Researcher: A tryptophan, set in a loop between a proline and an arginine, is the landmark of this site on a DUF2716 domain-containing protein from Oscillospiraceae. The design is a minibinder of 67 residues.

The target sequence is: MQIILDEKEYLEIWDKVYAEYRFQREADEWLQLPLPHKKYRLRQLWTDEQEQLVNSIFSRLCPQTMYALDWQHDCFLFSPAENIPQNYWFHDTERNCNVYFPCYYPNGDFHFFLSSDRQLGLFGHPWREEIYVMGNALIAEFDHMQDQLDLAECP

The starting binder is: MPDYHELRIAGVETPEDIEALAAKLRAMTEEEREAYVAANALSYDGEPRLPSNPEWVANYLRRRLGR

Here is the predicted structure of the unmutated complex.
Amino acid sequence: MQIILDEKEYLEIWDKVYAEYRFQREADEWLQLPLPHKKYRLRQLWTDEQEQLVNSIFSRLCPQTMYALDWQHDCFLFSPAENIPQNYWFHDTERNCNVYFPCYYPNGDFHFFLSSDRQLGLFGHPWREEIYVMGNALIAEFDHMQDQLDLAECP
Amino acid sequence: MPDYHELRIAGVETPEDIEALAAKLRAMTEEEREAYVAANALSYDGEPRLPSNPEWVANYLRRRLGR
């Protein structure tokens, strides 16, 4: 996994989230996504097993590179095949700071996981306890795994 | 971008306070957790139902201290 240290790249991806996905934290529909999408309610924090299940879905559908975007924090390029631990904290010696790699669940803040081709996305709201799943293939996987991931459908 | 939904909880100032809070919340029922967070939140203007899962609350507060 790589921290997105290039300021231009960092700002460009967030400009896309704000402008193209219409991210508005306080809106009833806090995203307006340009591709097929479905919203689910989360009943509970995901366990390590459930996080691994989500990672296996992405490993099948997006085997190369993904964005892991943590709102107002360090963001990353990564591959699901790296099997990065859930809620991973590590030390960055170059910047002399501790860095947090987000889990798929919106555990404490907005987490946006997006395939590099921008066709698949998993976007989480931390205090509404809900996710948007973008892309028909990803929606089909989440519908199939709805019981295993403890999801509820939203109206 | 300002964060208008910042959660702060009374008496939680240090990493040790965060871990003690998480332990306290784990010992509660879900209804007790919701009541505790609602009664002790100092600055939260978000949704009517506040997040009360112990691990979520702890992770949120840890990241706030790192800002």

Modeller: All the structures here are computed, and each effect on binding is a prediction drawn from them, with nothing measured.

Researcher: The first step is Y4E/N59L, in a binder loop and helix 3 respectively. How does it rank against the starting design?

Modeller: Below it in predicted binding. An aromatic ring becomes an acid at position 4, and a polar amide becomes a hydrocarbon of similar size at 59. Neither design settles reliably on the target, so contacts cannot explain the difference. The start remains the running best.

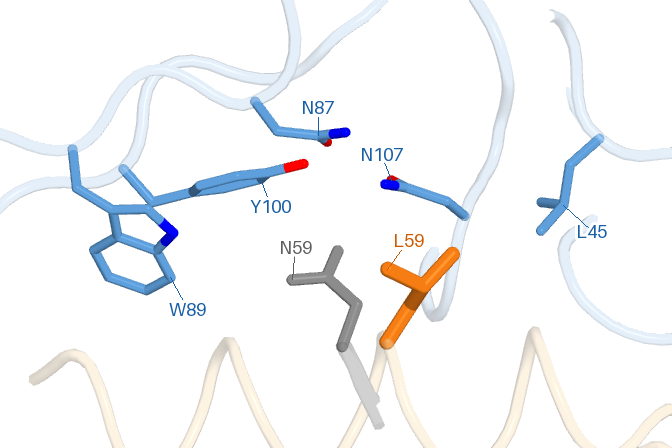
The binder's N59L edit, with the old side chain in gray, the new one in orange, and target residues including W89, Y100 and N107 in blue. Only one of the repeated predictions is pictured each time, with dashes for its possible hydrogen bonds; the discussion ignores those that don't recur across predictions.

Researcher: Is N53D/N59Y a favourable or an unfavourable change?

Modeller: Unfavourable, by prediction, so it is dropped. Loop position 53 gains a negative charge with little change of shape, while 59 gains a bulky phenol. With no dependable placement before or after, I cannot say which matters.

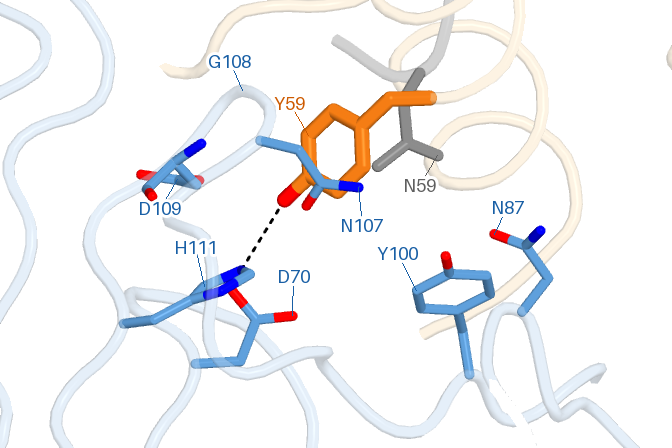
The binder's N59Y edit, shown with target residues including D70, Y100 and N107.

Researcher: After N59M alone, does the binder hold the target more or less avidly?

Modeller: Less avidly, the prediction suggests, and the start stays. Methionine is flexible but lacks the hydrogen-bonding amide of asparagine. That may be the cost, although the arrangement of the complex is too uncertain to show it.

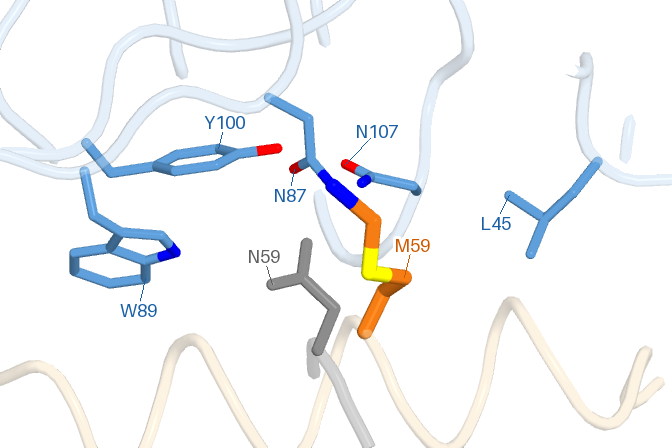
The binder's N59M edit beside target L45, N87, W89, Y100 and N107.

Researcher: What does Y4W/R63T do to affinity?

Modeller: It lowers the predicted affinity, and neither edit is kept. The binder's ring at 4 grows, and a long cation in helix 3 becomes a short, neutral, branched side chain. There is still no trustworthy interface from which to read a cause.

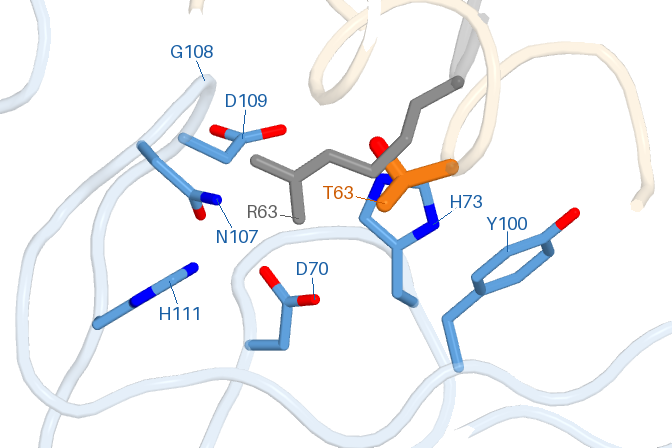
The binder's R63T edit, with target residues including D70, H73, Y100 and D109.

Researcher: Does the N53T/R67Q variant bind more or less tightly than the running best?

Modeller: Less tightly, as modelled, so the start holds. Both loop positions stay polar, but 53 becomes branched and the binder's last side chain loses its positive charge. Their partners are unresolved, which leaves the result unexplained.

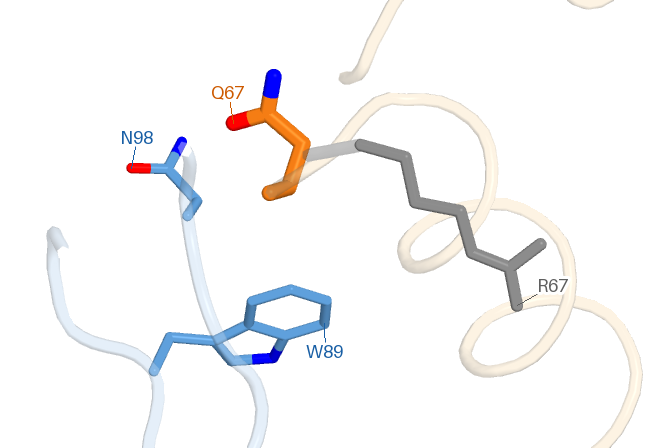
The binder's R67Q edit with target W89 and N98, the old binder laid onto the new pose.

Researcher: Is Y44K/R63K good or bad news for binding?

Modeller: Very good news: predicted binding is far better, and this becomes the running best. The binder now has a well-defined position. Its K63, on helix 3, forms a salt bridge with target D70, hydrogen-bonds to target H111, and lies against target H73, W89, Y100 and D109. Binder K44, in a loop, makes no consistent contact.

Lysine plausibly suits that pocket because its slim chain can pass between aromatic rings and bring a compact charge to the acid, whereas arginine ends in a broad, flat group. The edits arrive together, though, so neither can take the credit alone.

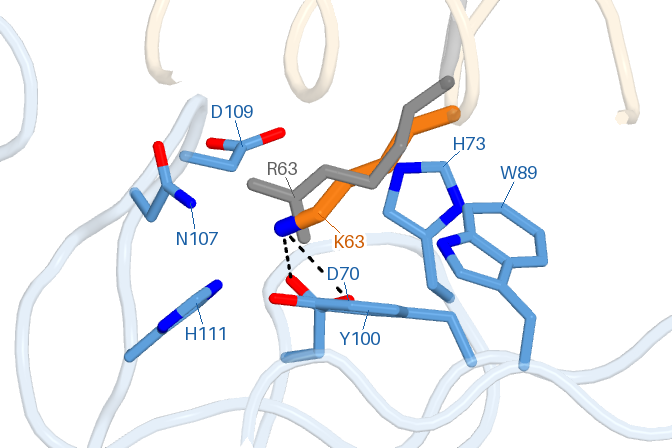
The binder's R63K edit among target residues including D70, H73, W89, Y100 and H111.

Researcher: Where does P51M/W56R stand against the running best?

Modeller: Far below it in predicted binding, and it is set aside. Beforehand, binder loop residue P51 rests on target W127 and E129. Binder W56, in helix 3, lies across target N107, G108 and P126 and hydrogen-bonds to the backbone of target P106 and P126. The variant has no reliable placement. Replacing rigid rings with flexible chains may spoil the fit at either position.

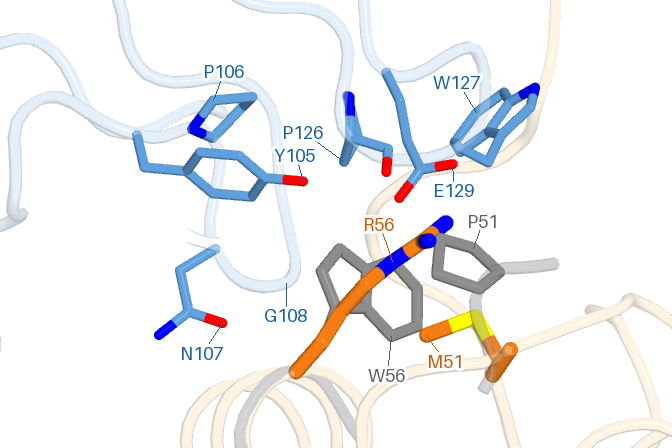
The binder's W56R and P51M edits laid onto the earlier design's pose, with target residues including P106, P126, W127 and E129.

Researcher: Would you call H5V/N59H favourable or unfavourable?

Modeller: Strongly unfavourable in the prediction, so neither edit carries forward. In the running best, binder loop residue H5 touches target W127. Binder N59 nestles against target Y100 and N107, hydrogen-bonding to the former and to the backbone of the latter. Valine offers less surface than histidine, and a ring at 59 may not reproduce the amide's geometry. Those are inferences, since the variant's position is uncertain.

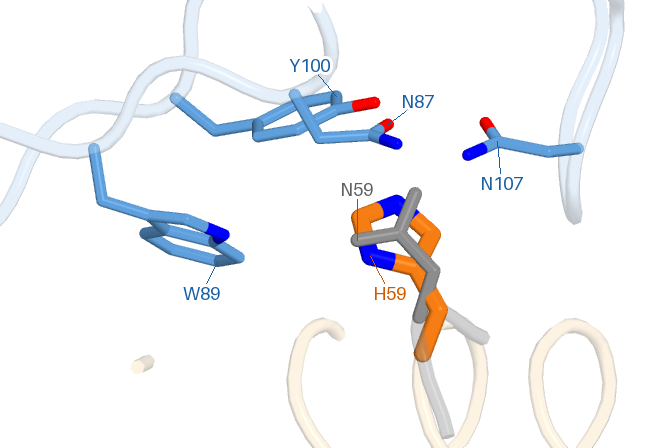
The binder's N59H edit with target N87, W89, Y100 and N107.

Researcher: With R62W/K63V, both in helix 3, is binding more or less avid?

Modeller: Much less avid, as computed, and the running best stands. Binder R62 had leaned on target W89, while K63 reached target D70 and H111. Valine can supply neither the salt bridge nor the side-chain hydrogen bond, and tryptophan adds bulk next door. The complex becomes poorly defined, and either edit could contribute.

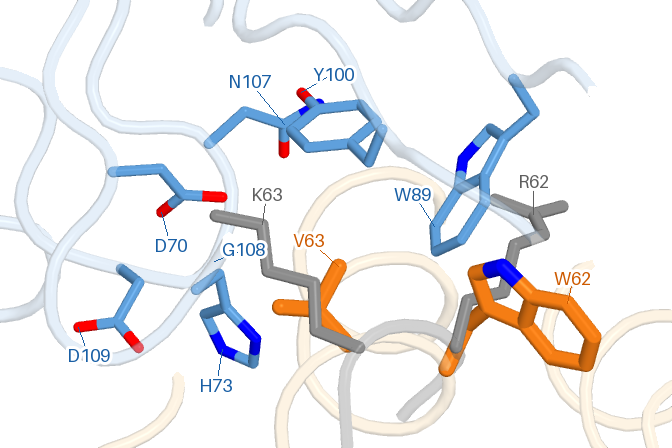
The binder's K63V and R62W edits laid onto the earlier design's pose, with target residues including D70, H73, W89 and Y100.

Researcher: How does L50F affect affinity for the target?

Modeller: It raises the predicted affinity and joins the running best. This binder loop position sits against target W127 both before and after. A flat phenyl ring probably matches the indole better than branched leucine does. Elsewhere, a backbone hydrogen bond appears between binder H5 and target R25, so the benefit may not be entirely local.

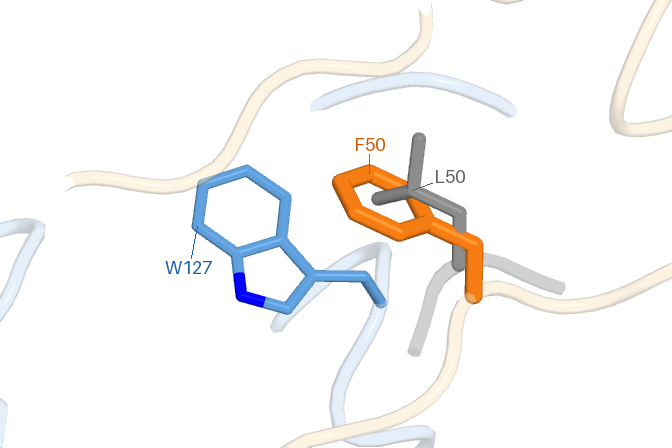
The binder's L50F edit beside target W127.

Researcher: Does W56F/N59A make binding tighter or looser?

Modeller: Far looser, by prediction, and it is not kept. Binder F56 still covers target N107, G108 and P126, but it has no indole NH, and the hydrogen bonds to the target backbone vanish. Binder A59 merely touches target N107, whereas N59 in the running best hydrogen-bonds to target W89, Y100 and the N107 backbone.

Binder K63 picks up a bond to that backbone, but binder H5 loses its bonds to target R25 and E26, and binder F50 leaves target W127. It looks as though nonpolar contact cannot replace the polar groups removed, though this step does not separate the edits.

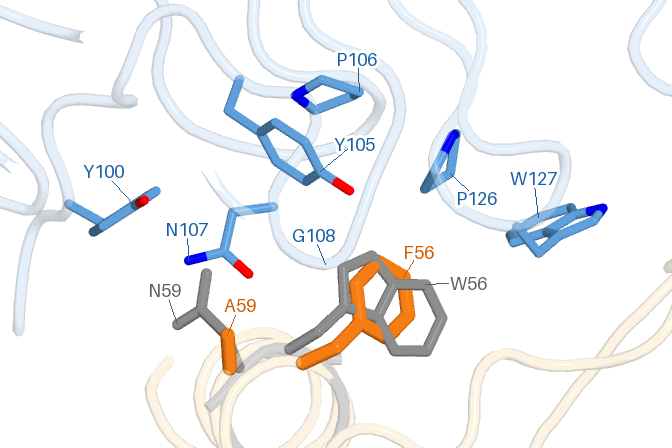
The binder's W56F and N59A edits, with target residues including Y100, P106, N107 and P126.

Researcher: How should W56V by itself be ranked?

Modeller: Far below the running best in modelled binding, so tryptophan stays. Valine reaches only target N107, giving up contact with G108 and P126 along with the backbone hydrogen bonds. Binder H5 and N59 also lose their bonds to target R25 and W89 respectively, and binder P51 parts from target E129. This edit isolates position 56, and suggests that the broad indole helps seat its neighbours too.

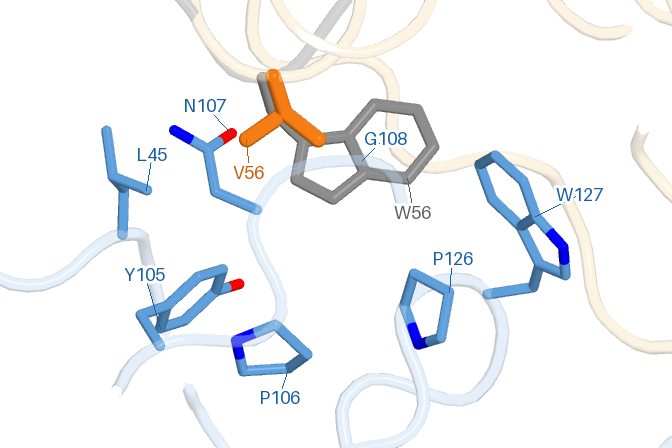
The binder's W56V edit, with target residues including P106, N107, G108 and P126.

Researcher: Does N59Y/Y60N work for or against binding?

Modeller: Heavily against it, the prediction says, and the running best is unchanged. The edits exchange neighbours in helix 3, taking the amide away from target W89, Y100 and N107, and the binder's ring at 60 off target G108. No convincing arrangement remains. Glycine leaves room for a ring to lie close to the backbone, while the space around 59 may be too confined for one.

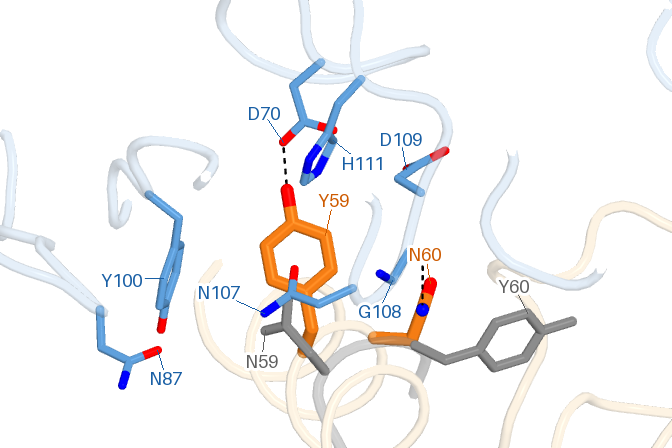
The binder's N59Y and Y60N edits, with target residues including Y100, N107, G108 and D109.

Researcher: And after N59A alone, is the target bound more or less avidly?

Modeller: Far less avidly, as predicted, so asparagine is retained. Alanine loses the hydrogen-bond network and only grazes target L45 and N107. The binder shifts: its W56 now meets target L42, L45 and P106 but loses its bond to the P106 backbone. Binder P48 leaves target W127, and binder H5 loses its bond to target R25. Since a smaller residue also fares poorly at 59, crowding cannot be the whole explanation. The amide probably helps hold the helix in register.

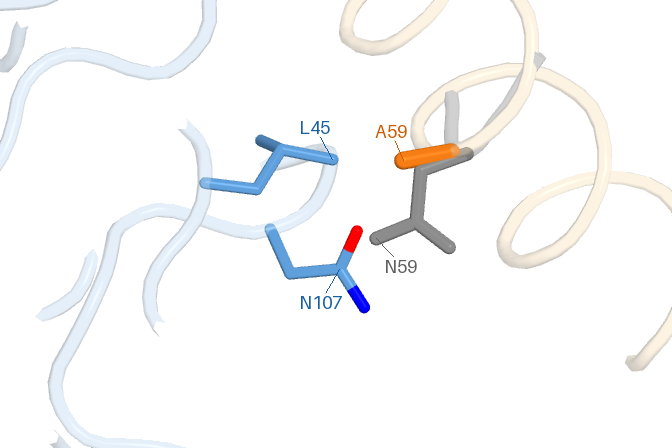
The binder's N59A edit with target L45 and N107, the old binder laid onto the new pose.

Researcher: What happens to affinity with P48A/R49P?

Modeller: The computed affinity rises, and both loop edits enter the running best. Binder A48 touches target W127 and R128, where proline met only W127. Position 49 just brushes W127 in either form. Nearby, binder E47 gains a hydrogen bond to target W127 and settles against it and R128, although binder H5 loses its bonds to target R25 and E26. Proline restricts the backbone, so moving it along by one residue may reshape the loop to present E47. The separate contributions are unknown.

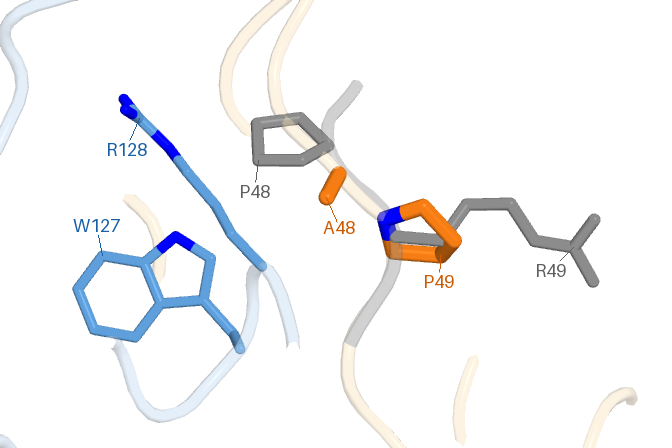
The binder's P48A and R49P edits beside target W127 and R128.

Researcher: Does the N53I/R64H variant bind more or less tightly than that?

Modeller: Much less tightly, in the prediction, and it is discarded. Binder loop residue N53 had rested on target L45, and R64 in helix 3 had formed a salt bridge with target D109. Histidine is shorter and mostly neutral, so it is unlikely to keep that pairing. Isoleucine might seem a good partner for leucine, but it could also disturb the loop. The variant cannot be placed with confidence, so the cause stays open.

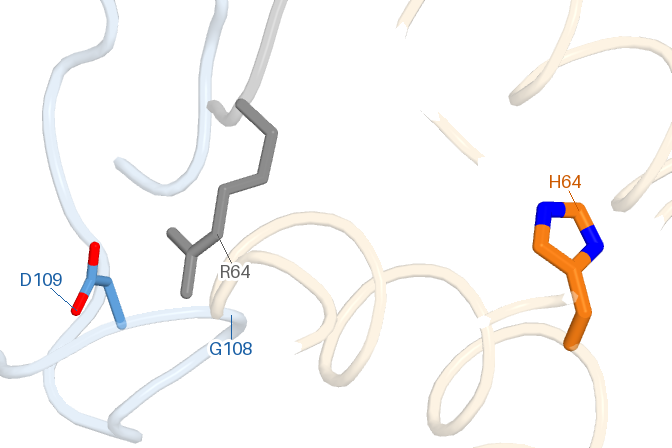
The binder's R64H edit laid onto the earlier design's pose, with target G108 and D109.

Researcher: Is N59H on its own good or bad news?

Modeller: Very bad news for predicted binding, and N59 stays. The asparagine hydrogen-bonds to target W89, Y100 and the N107 backbone, whereas the histidine variant finds no dependable position. Histidine can also donate and accept hydrogen bonds, so polarity alone appears insufficient. The size and geometry of the amide probably matter as well.

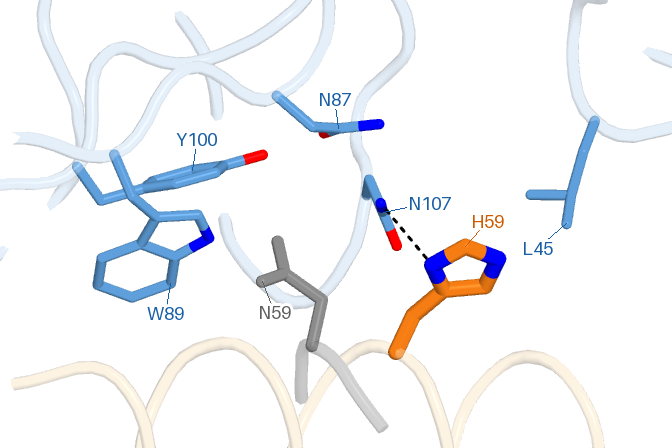
The binder's N59H edit among target L45, N87, W89, Y100 and N107.

Researcher: Which design is best overall?

Modeller: The one carrying Y44K/P48A/R49P/L50F/R63K. It is predicted to bind far better than the start, with a confidently modelled interface.

Its sequence is: MPDYHELRIAGVETPEDIEALAAKLRAMTEEEREAYVAANALSKDGEAPFPSNPEWVANYLRKRLGR

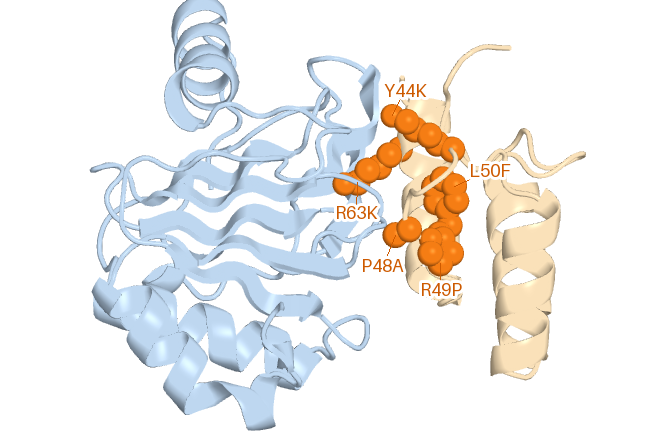
The whole final complex, with the target in pale blue, the binder in pale orange, and side chains that differ from the start as orange spheres.

Researcher: So what does this target want from a binder?

Modeller: The predictions favour a helix with precisely placed polar groups. At binder position 56 they favour tryptophan, which covers the target loops around G108 and P126 and bonds to their backbone. At 59 they favour asparagine, facing target W89, Y100 and N107. Single edits support both choices. Lysine at 63 reaches between aromatic rings to target D70, and arginine at 64 pairs with target D109, though the evidence for these comes from paired edits. Binder N53, Y60 and R62 add contact with target L45, G108 and W89 respectively.

They also favour binder loops that gather around target W127, with phenylalanine at 50 supported by H5, E47, A48 and P51. In the final model, binder E47 forms a salt bridge with target R128, and binder K44 with target E26, although neither pairing is tested alone.

The predictions argue against shrinking W56 and against replacing N59, whether with a smaller, a greasier or an aromatic side chain. Less directly, they also argue against removing the positive charges at 63 and 64.